Side-chain replacements in a nanobody against Escherichia coli YgcP

A loop arginine on YgcP, an uncharacterized Escherichia coli protein, meets all three complementarity-determining regions (CDRs) of the starting nanobody. The rest of the site combines other target loops, the N-terminus and two arginines in helices. All structures and effects described here are computational predictions, and none has been confirmed by experiment.

Target sequence: MPLLHLLRQNPVIAAVKDNASLQLAIDSECQFISVLYGNICTISNIVKKIKNAGKYAFIHVDLLEGASNKEVVIQFLKLVTEADGIISTKASMLKAARAEGFFCIHRLFIVDSISFHNIDKQVAQSNPDCIEILPGCMPKVLGWVTEKIRQPLIAGGLVCDEEDARNAINAGVVALSTTNTGVWTLAKKLL

Starting nanobody: QVQLVESGGGVVQPGRSLRLSCAASGFSFYNYDMGWYRQAPGKQRELVASISYYGDRTWYADSVKGRFTISRDNSKNTMYLQMNSLKPEDTAVYYCAKEVRRGGSPQEQVWGQGTQVTVSS

Modelled complex:
């Protein structure tokens, strides 16, 4: 199955910020895990733990401690991990990630009308597989973005309960990304 | 208004080739991933190959990998499936599909009517 098809079938991405939440995500029904922590020394083992559990791993490269803001970091991650994808706010990192064969998620904040109208320009530079929109708790904004862009949408940030999760799905996102372990219990129930 | 019309099916001997085409209309073709599915008698419909909206990412089922090639021409609103080294197990009705880009109802996935491919000696 293509990774995007698997994501549509497993629409809750467990976002993890430490080793304790990583273990909880591995033990959950979530099939996709976003790594929001770690450093260049630990990232290989973090991803290995996810992959050994039969799950899919995304690395938020901007949050990786000790990593430079240069494209060579993507080559490093391809060499030392079996990660499935890269999350970044930076188009240059995602362009490099796409060249290495990673699934690419462009993370964007929508804070005003200017940031909303600039989405097209930003995603044209990165050519991502998905766009993650923050905050993820505003279904009208999610709906407007899905009408504006061609890429599949992930609702990120502030998805705090079942209502937030269902509102995001009904607004047209393919998945949601959350640190909230309560929402992780919905992994098999939202579709 | 969304229409997908498959063509290029037929009856061929094992080892031969066919090229399927899917003509699309009624939507912005270049905005959607596309897929080829097949259904043999008595079996469930299965995804055979998919292609991203840019055409730069492809996926193939293991049973066809190395023999089938999916492609698209966004200027002609057309998707193709080149099927080489055909085997009797490839006998099926082949459907093109407009893949959903949003979460939600499977009703957003749109199918063509299908084209029959029969591989027999």
């Amino acid at each position: 199955m293509p990774l995007l098809h698997l994501l549509r079938q497993n629409p809750v991405i467990a976002a993890v910020k430490d080793n304790a939440s990583l273990q909880l995500a591995i033990d959950s029904e979530c099939q996709f895990i976003s790594v929001l922590y770690g450093n260049i020394c630990t990232i290989s083992n973090i991803v290995k733990k996810i992959k050994n559990a039969g799950k899919y791993a995304f690395i938020h490269v901007d949050l990786l401690e000790g990593a430079s803001n240069k494209e060579v970091v993507i080559q490093f991650l391809k060499l030392v991990t079996e990660a499935d994808g890269i999350i970044s706010t930076k188009a240059s990192m995602l362009k490099a990630a796409r060249a290495e064969g990673f699934f690419c998620i462009h993370r964007l904040f929508i804070v005003d009308s200017i940031s909303f109208h600039n989405i097209d320009k930003q995603v044209a530079q990165s050519n991502p597989d998905c766009i993650e929109i923050l905050p993820g708790c505003m279904p009208k904004v999610l709906g407007w973005v899905t009408e504006k862009i061609r890429q599949p949408l992930i609702a990120g940030g502030l998805v705090c309960d079942e209502e937030d999760a269902r509102n995001a799905i009904n607004a047209g996102v393919v998945a949601l990304s959350t640190t909230n372990t309560g929402v992780w219990t919905l992994a098999k129930k939202l579709l | 208004q969304v229409q997908l019309v498959e063509s290029g099916g037929g009856v061929v001997q094992p080892g031969r080739s066919l090229r399927l085409s899917c003509a699309a209309s009624g939507f912005s073709f270049y905005n959607y991933d596309m897929g080829w599915y097949r259904q043999a008698p008595g079996k469930q419909r299965e995804l055979v190959a998919s292609i991203s909206y840019y055409g730069d990412r492809t996926w193939y089922a293991d049973s066809v990998k190395g023999r089938f090639t999916i492609s698209r021409d966004n200027s002609k609103n057309t998707m193709y499936l080149q099927m080489n080294s055909l085997k009797p197990e490839d006998t099926a009705v082949y459907y093109c599909a407009k893949e959903v880009r949003r979460g939600g109802s499977p009703q957003e996935q749109v199918w063509g009517q299908g084209t029959q491919v029969t591989v027999s000696s």

Numbering runs sequentially along each chain and follows no antibody scheme. Every replacement is in the binder, and each mutant is compared with the template, the best design up to that point.

The first mutant carries S105R, at a CDR3 serine with no lasting contact with the target. In this variant, the predicted interaction is greatly weakened. No reliable binding pose emerges, and the contacts of the serine offer no explanation.

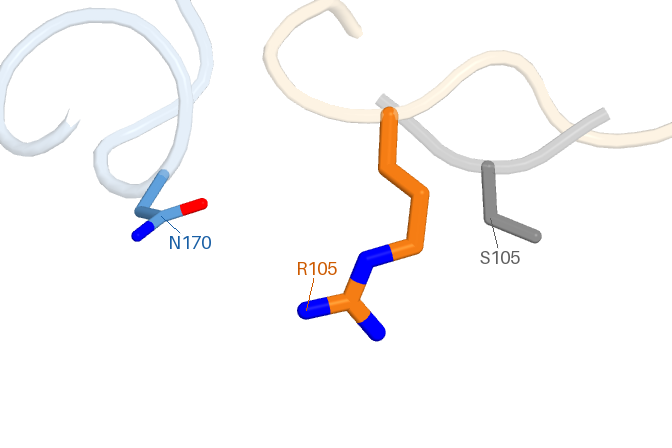
S105R near target N170, with the old side chain in gray, the new one in orange and the target in blue. Throughout, dashed lines are the polar contacts of just the one model drawn; the text counts only contacts that most of the models share.

Y53W replaces a CDR2 tyrosine that lies against target R150 and Q151 and hydrogen-bonds to the latter. Predicted affinity goes down sharply, and the binder cannot be placed with confidence. In this background, the larger indole may not make up for the missing hydroxyl.

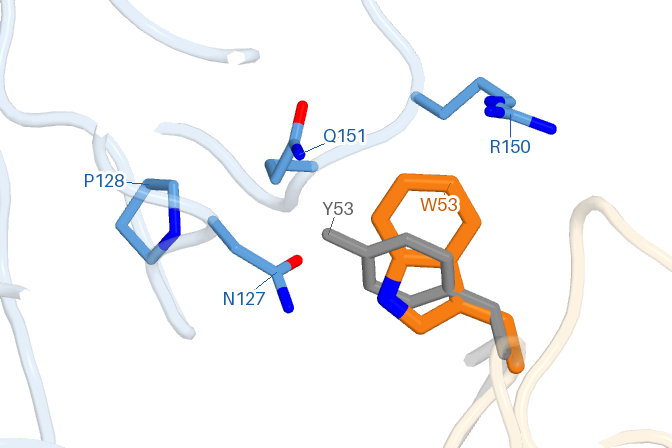
Y53W with target N127, P128, R150 and Q151.

W59F + R101Y alters a CDR2 tryptophan resting on target M1 and P2, and a CDR3 arginine that touches target R150 and bonds to the I149 backbone. The pair leaves the nanobody a much weaker predicted binder, with an uncertain pose. Either the smaller ring or the loss of the flexible donor could be responsible.

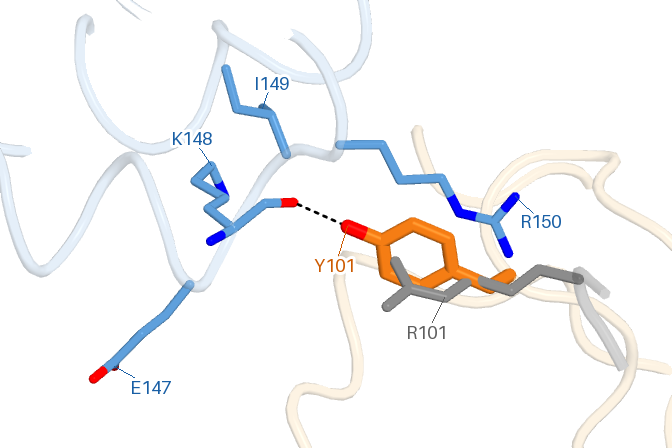
R101Y with target E147, K148, I149 and R150, the old binder overlaid on the new pose.

R57W + E99P removes a CDR2 arginine that forms a salt bridge with target D129, bonds to the F102 backbone and lies against R98. The CDR3 glutamate only grazes target H5. With both replacements in place, the modelled binder appears to underperform the template badly. Its pose is unresolved, possibly because the arginine's polar contacts are gone or because proline distorts CDR3.

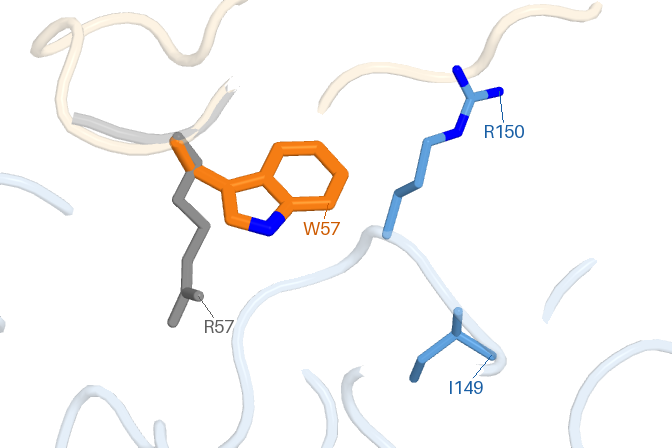
R57W with target I149 and R150, the old binder overlaid on the new pose.

W59Y + R101K changes the tryptophan on target M1 and P2 and the arginine beside target I149 and R150. When the pair is introduced into the template, predicted binding declines. Y59 keeps both partners and bonds to the target M1 backbone, while K101 bonds to the backbone of target T146 and I149. These additional hydrogen bonds apparently do not compensate for what the larger side chains supply.

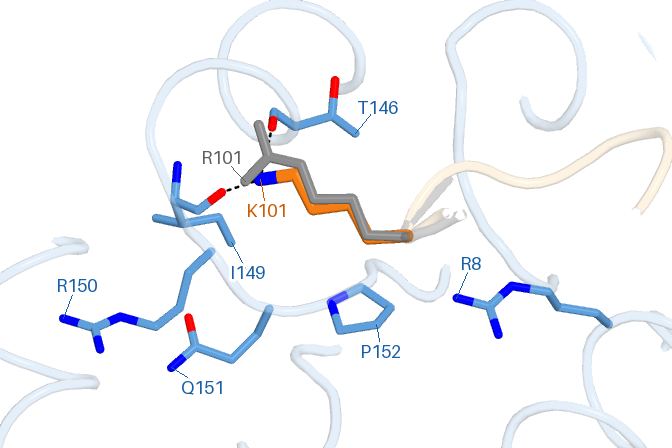
R101K with target R8, T146, I149, R150, Q151 and P152.

G103P replaces a CDR3 glycine whose backbone hydrogen-bonds to that of target G172. The prediction suggests that proline, placed in this template, is highly unfavorable to binding. No dependable pose results. Proline restricts the backbone and lacks an amide hydrogen, which the loop may not accommodate in this sequence context.

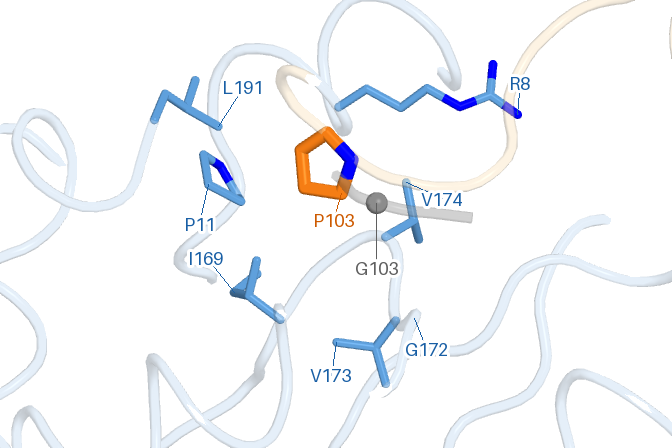
G103P with target P11, I169, G172, V173 and V174.

D33E lengthens a CDR1 aspartate that only brushes target L4. In this variant, the predicted interaction is preserved. E33 reaches target H5 with a hydrogen bond and R8 with a salt bridge, but reduced packing elsewhere on target R8 and R150 may offset these gains. The starting design remains the template.

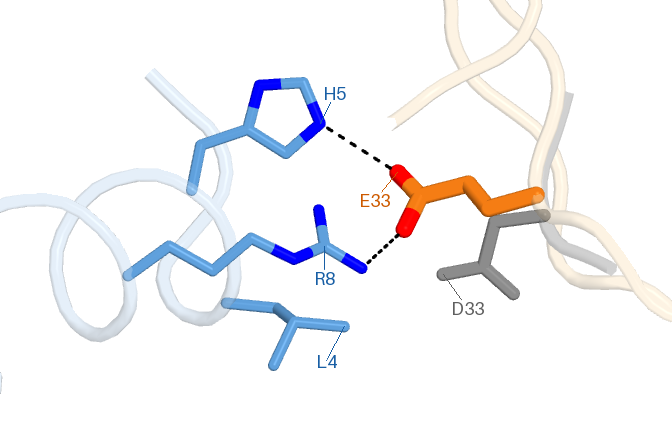
D33E with target L4, H5 and R8.

R57W + W59M + E99S replaces the arginine paired with target D129, the tryptophan on target M1 and P2, and the glutamate near target H5. Predicted affinity falls steeply, and no convincing complex forms. Losing two CDR2 contact residues at once is a plausible cause, although the three effects cannot be separated.

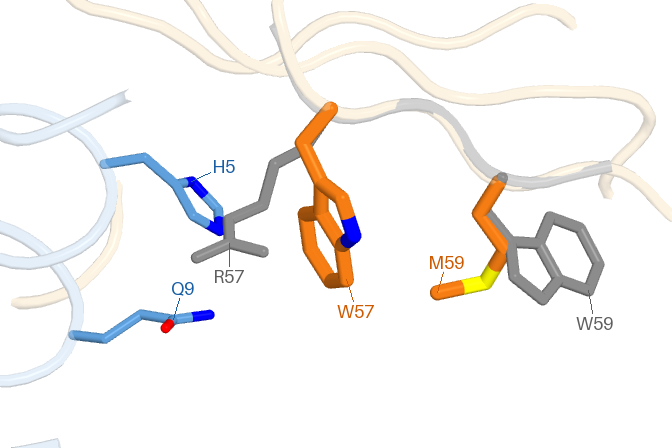
R57W + W59M with target H5 and Q9, the old binder overlaid on the new pose.

W59Y alone changes the ring covering target M1 and P2. It leaves the nanobody a far weaker predicted binder, without a settled pose. The target's N-terminus may prefer the broad indole surface, though the contacts do not explain why the loss is milder alongside R101K.

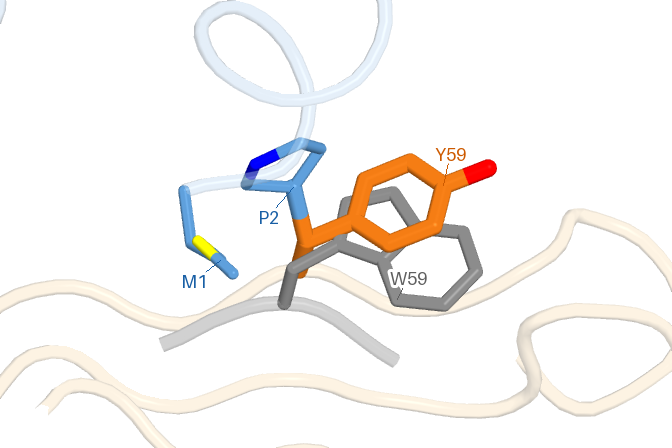
W59Y with target M1 and P2.

D33E + Y53W + V100T alters the aspartate near target L4, the tyrosine on target R150 and Q151, and a CDR3 valine that meets target R8 through packing and a backbone hydrogen bond. With all three in place, the modelled binder appears to outbind the template, and it becomes the new template. E33 engages target H5 and R8, W53 extends its packing to target P152, and T100 keeps the valine's contacts. Since D33E alone is neutral and Y53W alone is harmful, the replacements seem to depend on one another.

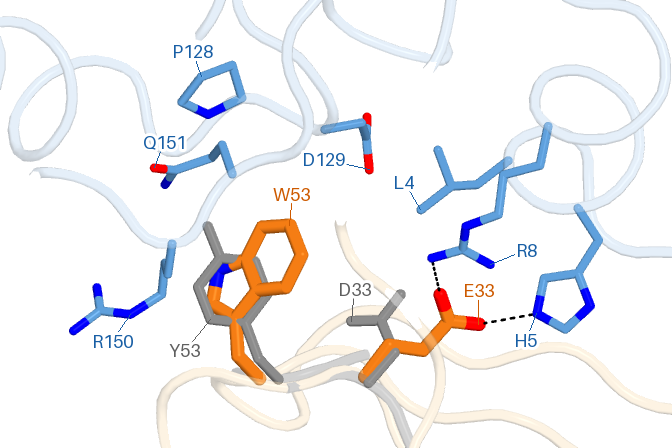
D33E + Y53W with target L4, H5, R8, P128, D129, R150 and Q151.

N31S + W53Y shortens a CDR1 asparagine that touches and hydrogen-bonds to target R150, and removes the indole lying along target R150 to P152. When the pair enters the template, predicted binding declines. S31 hardly reaches target R150, while Y53 bonds to target Q151 and the P128 backbone but leaves P152. Thinner packing on this loop may account for the loss.

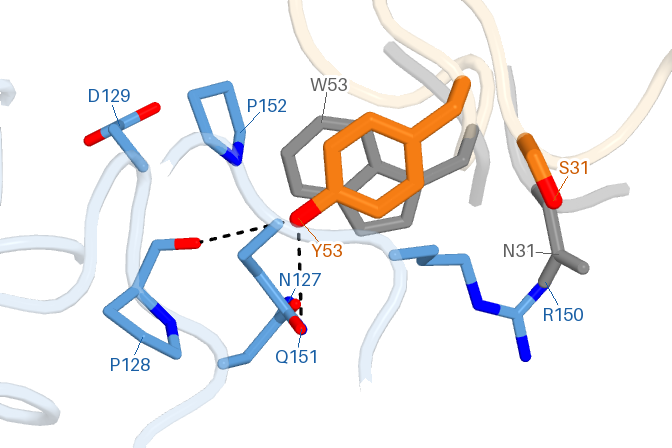
N31S + W53Y with target N127 to D129 and R150 to P152.

S50F + W59F changes a CDR2 serine at the edge of target P2 and the tryptophan on target M1 and P2. The combination seems strongly unfavorable to computed binding. F50 lies against target P2 and H5, and F59 keeps the tryptophan's partners, but binder E33 and E99 lose their contacts with target H5. Crowding by F50, the smaller ring at 59, or both may be responsible.

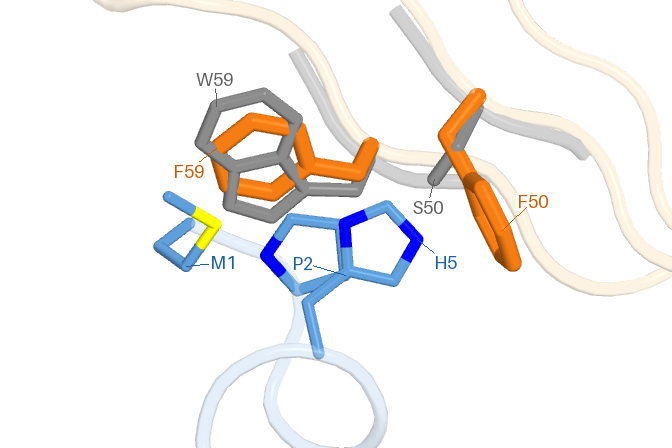
S50F + W59F with target M1, P2 and H5.

W53Y + T100V + G103P replaces the indole on target R150 to P152, the threonine on target R8, and the glycine now bonded to the target V173 backbone. In this variant, the predicted interaction is greatly weakened. Y53 keeps the indole's partners and P103 meets target P11, I169 and V174, but V100 retains only its backbone bond and binder N31 leaves target R150. These losses may matter, though no single replacement can be blamed.

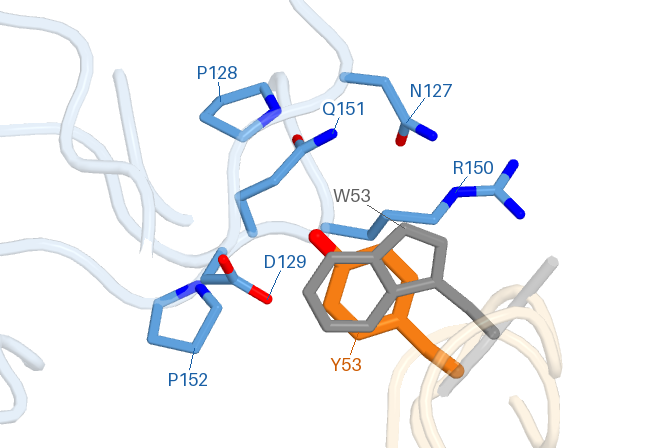
W53Y in the triple mutant, with target N127 to D129 and R150 to P152.

W53Y alone removes the indole from target R150, Q151 and P152. Predicted affinity goes down. The tyrosine bonds to target Q151 and the P128 backbone but gives up P152, and neighboring binder Y54 loses target R150. With E33 and T100 present in the binder, broad packing here seems worth more than added hydrogen bonds.

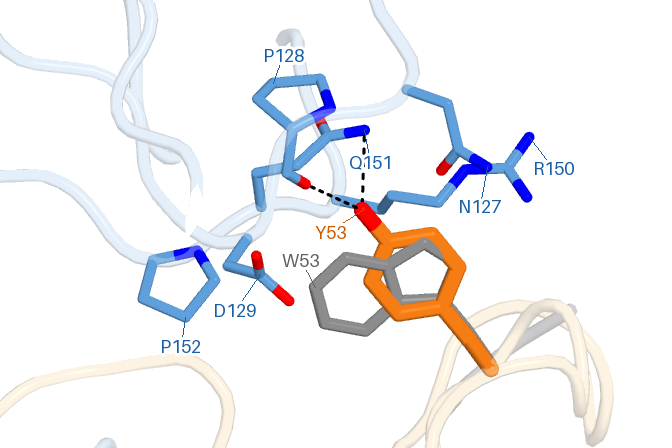
W53Y with target N127 to D129 and R150 to P152.

N31G + R57S + R102T trims one residue in each CDR: the asparagine on target R150, the arginine bridging to target D129, and an arginine against target G172. This leaves the nanobody a much weaker predicted binder, with no trustworthy pose. The result fits an important role for binder R57, although other replacements again accompany its removal.

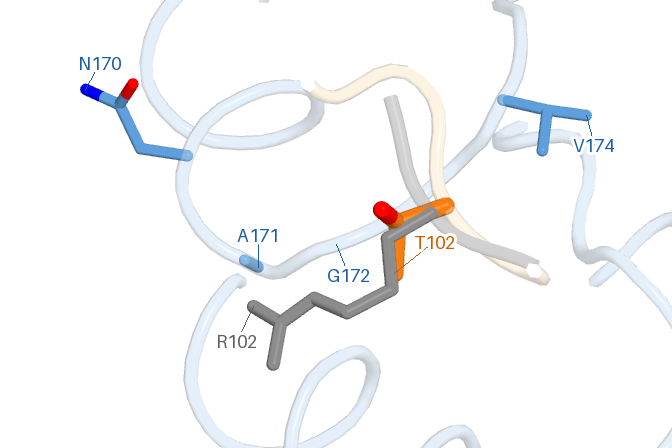
R102T with target N170, A171, G172 and V174.

W53Y + R102T changes the indole on target R150 to P152 and the arginine on target G172. With both in place, the modelled binder appears to underperform the template. T102 still touches target G172, Y53 bonds to target N127 and Q151, and binder E33 loses its salt bridge to target R8. The decline resembles that of W53Y alone, so R102T may add little harm.

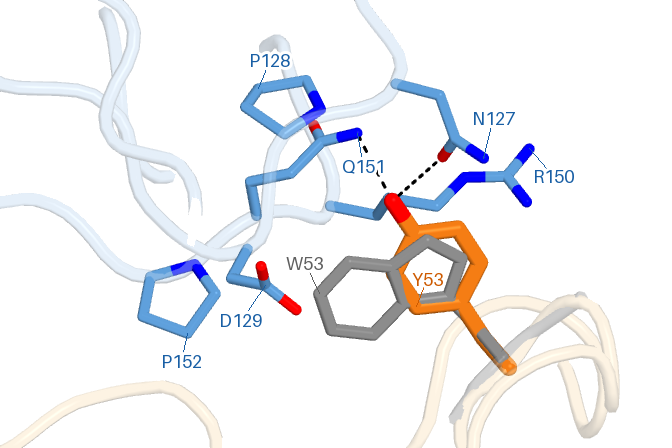
W53Y in the double mutant, with target N127 to D129 and R150 to P152.

D56Y replaces a CDR2 aspartate that forms a salt bridge with target R98 and a hydrogen bond with target N127. When it is introduced into the template, predicted binding declines severely, and the pose becomes unreliable. The carboxylate probably matters both for its own contacts and for easing repulsion between target R98 and binder R57.

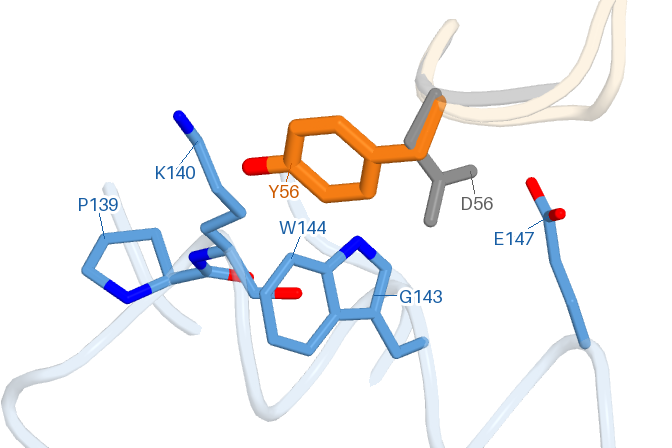
D56Y with target P139, K140, G143, W144 and E147, the old binder overlaid on the new pose.

G103P alone replaces the glycine bonded to the target V173 backbone. In this template, proline seems favorable to predicted binding, and it is carried forward. Its ring settles against target P11, I169 and V174, while binder R102 gains a bond to the target I169 backbone. Nonpolar packing may outweigh the lost hydrogen bond, but apparently only in a suitable background: both earlier mutants containing this proline have Y53 and V100.

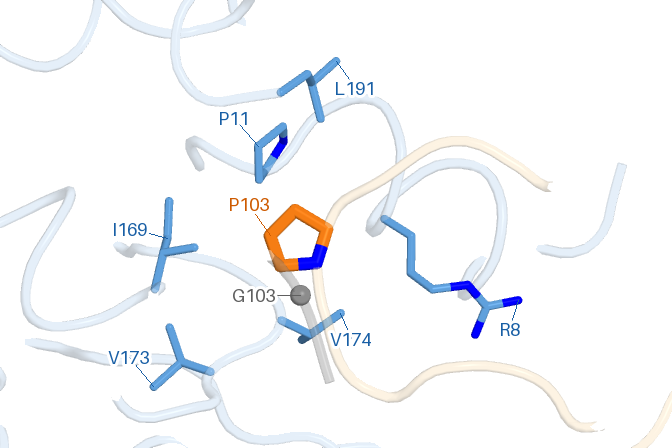
G103P with target R8, P11, I169, V173, V174 and L191.

Y30S + S105R changes a CDR1 tyrosine now resting on target R150 and the CDR3 serine that has no steady partner. In this variant, the predicted interaction is strengthened, and both replacements are kept. S30 bonds to target R150 through its backbone, binder Y54 loses its bond to that arginine, and R105 only skims target L191. The smaller residue may let CDR1 fit better, but neither replacement is isolated here, and the contacts do not explain why R105 is now tolerated.

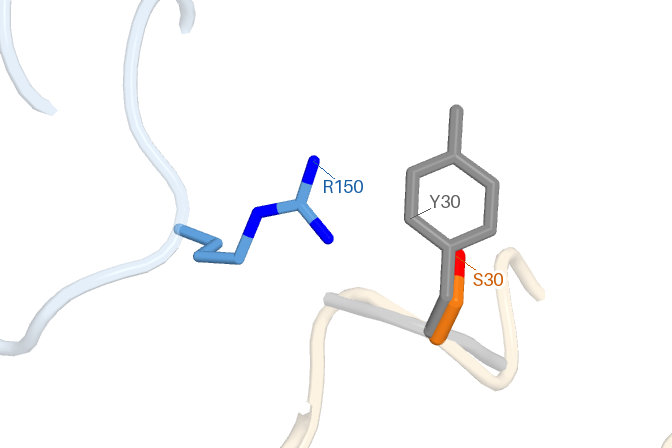
Y30S with target R150.

The best design overall is Y30S + D33E + Y53W + V100T + G103P + S105R. It is predicted to bind far better than the starting nanobody, and its interface is modelled with confidence.

Final sequence: QVQLVESGGGVVQPGRSLRLSCAASGFSFSNYEMGWYRQAPGKQRELVASISWYGDRTWYADSVKGRFTISRDNSKNTMYLQMNSLKPEDTAVYYCAKETRRPGRPQEQVWGQGTQVTVSS

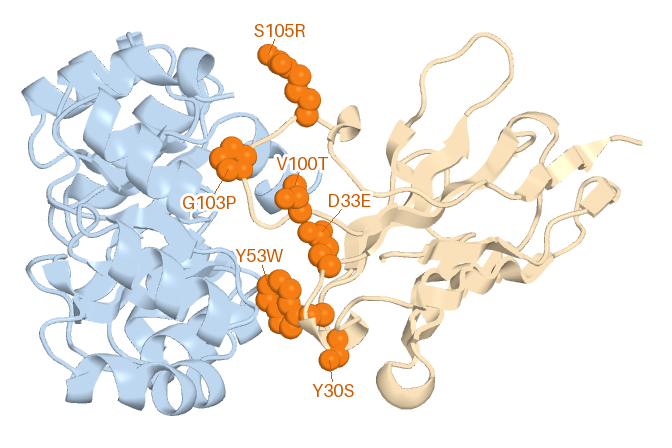
The whole final complex, with the target in pale blue, the binder in pale orange and the side chains that differ from the start as orange spheres.

The predictions favor a binder whose CDR2 combines broad aromatic surfaces with paired charges. Tryptophan at 53 covers target R150 to P152, and tryptophan at 59 covers target M1 and P2. Between them, aspartate at 56 pairs with target R98, and arginine at 57 with target D129. Target R8 is met by glutamates at binder positions 33 and 99 and by the backbone of T100 and G104, while target R150 is surrounded by binder S30, N31, W53, Y54 and R101. Proline at 103 suits the nonpolar patch of target P11, I169 and V174.

The predictions disfavor tyrosine at 56 and every mutant that shrinks binder W59 or removes R57, although the evidence for R57 comes only from combinations. They also argue against trading packing for hydrogen bonds, or judging a replacement apart from its background. W53 and P103 are each harmful alone in the starting nanobody, and are favored only in designs that also carry E33 and T100.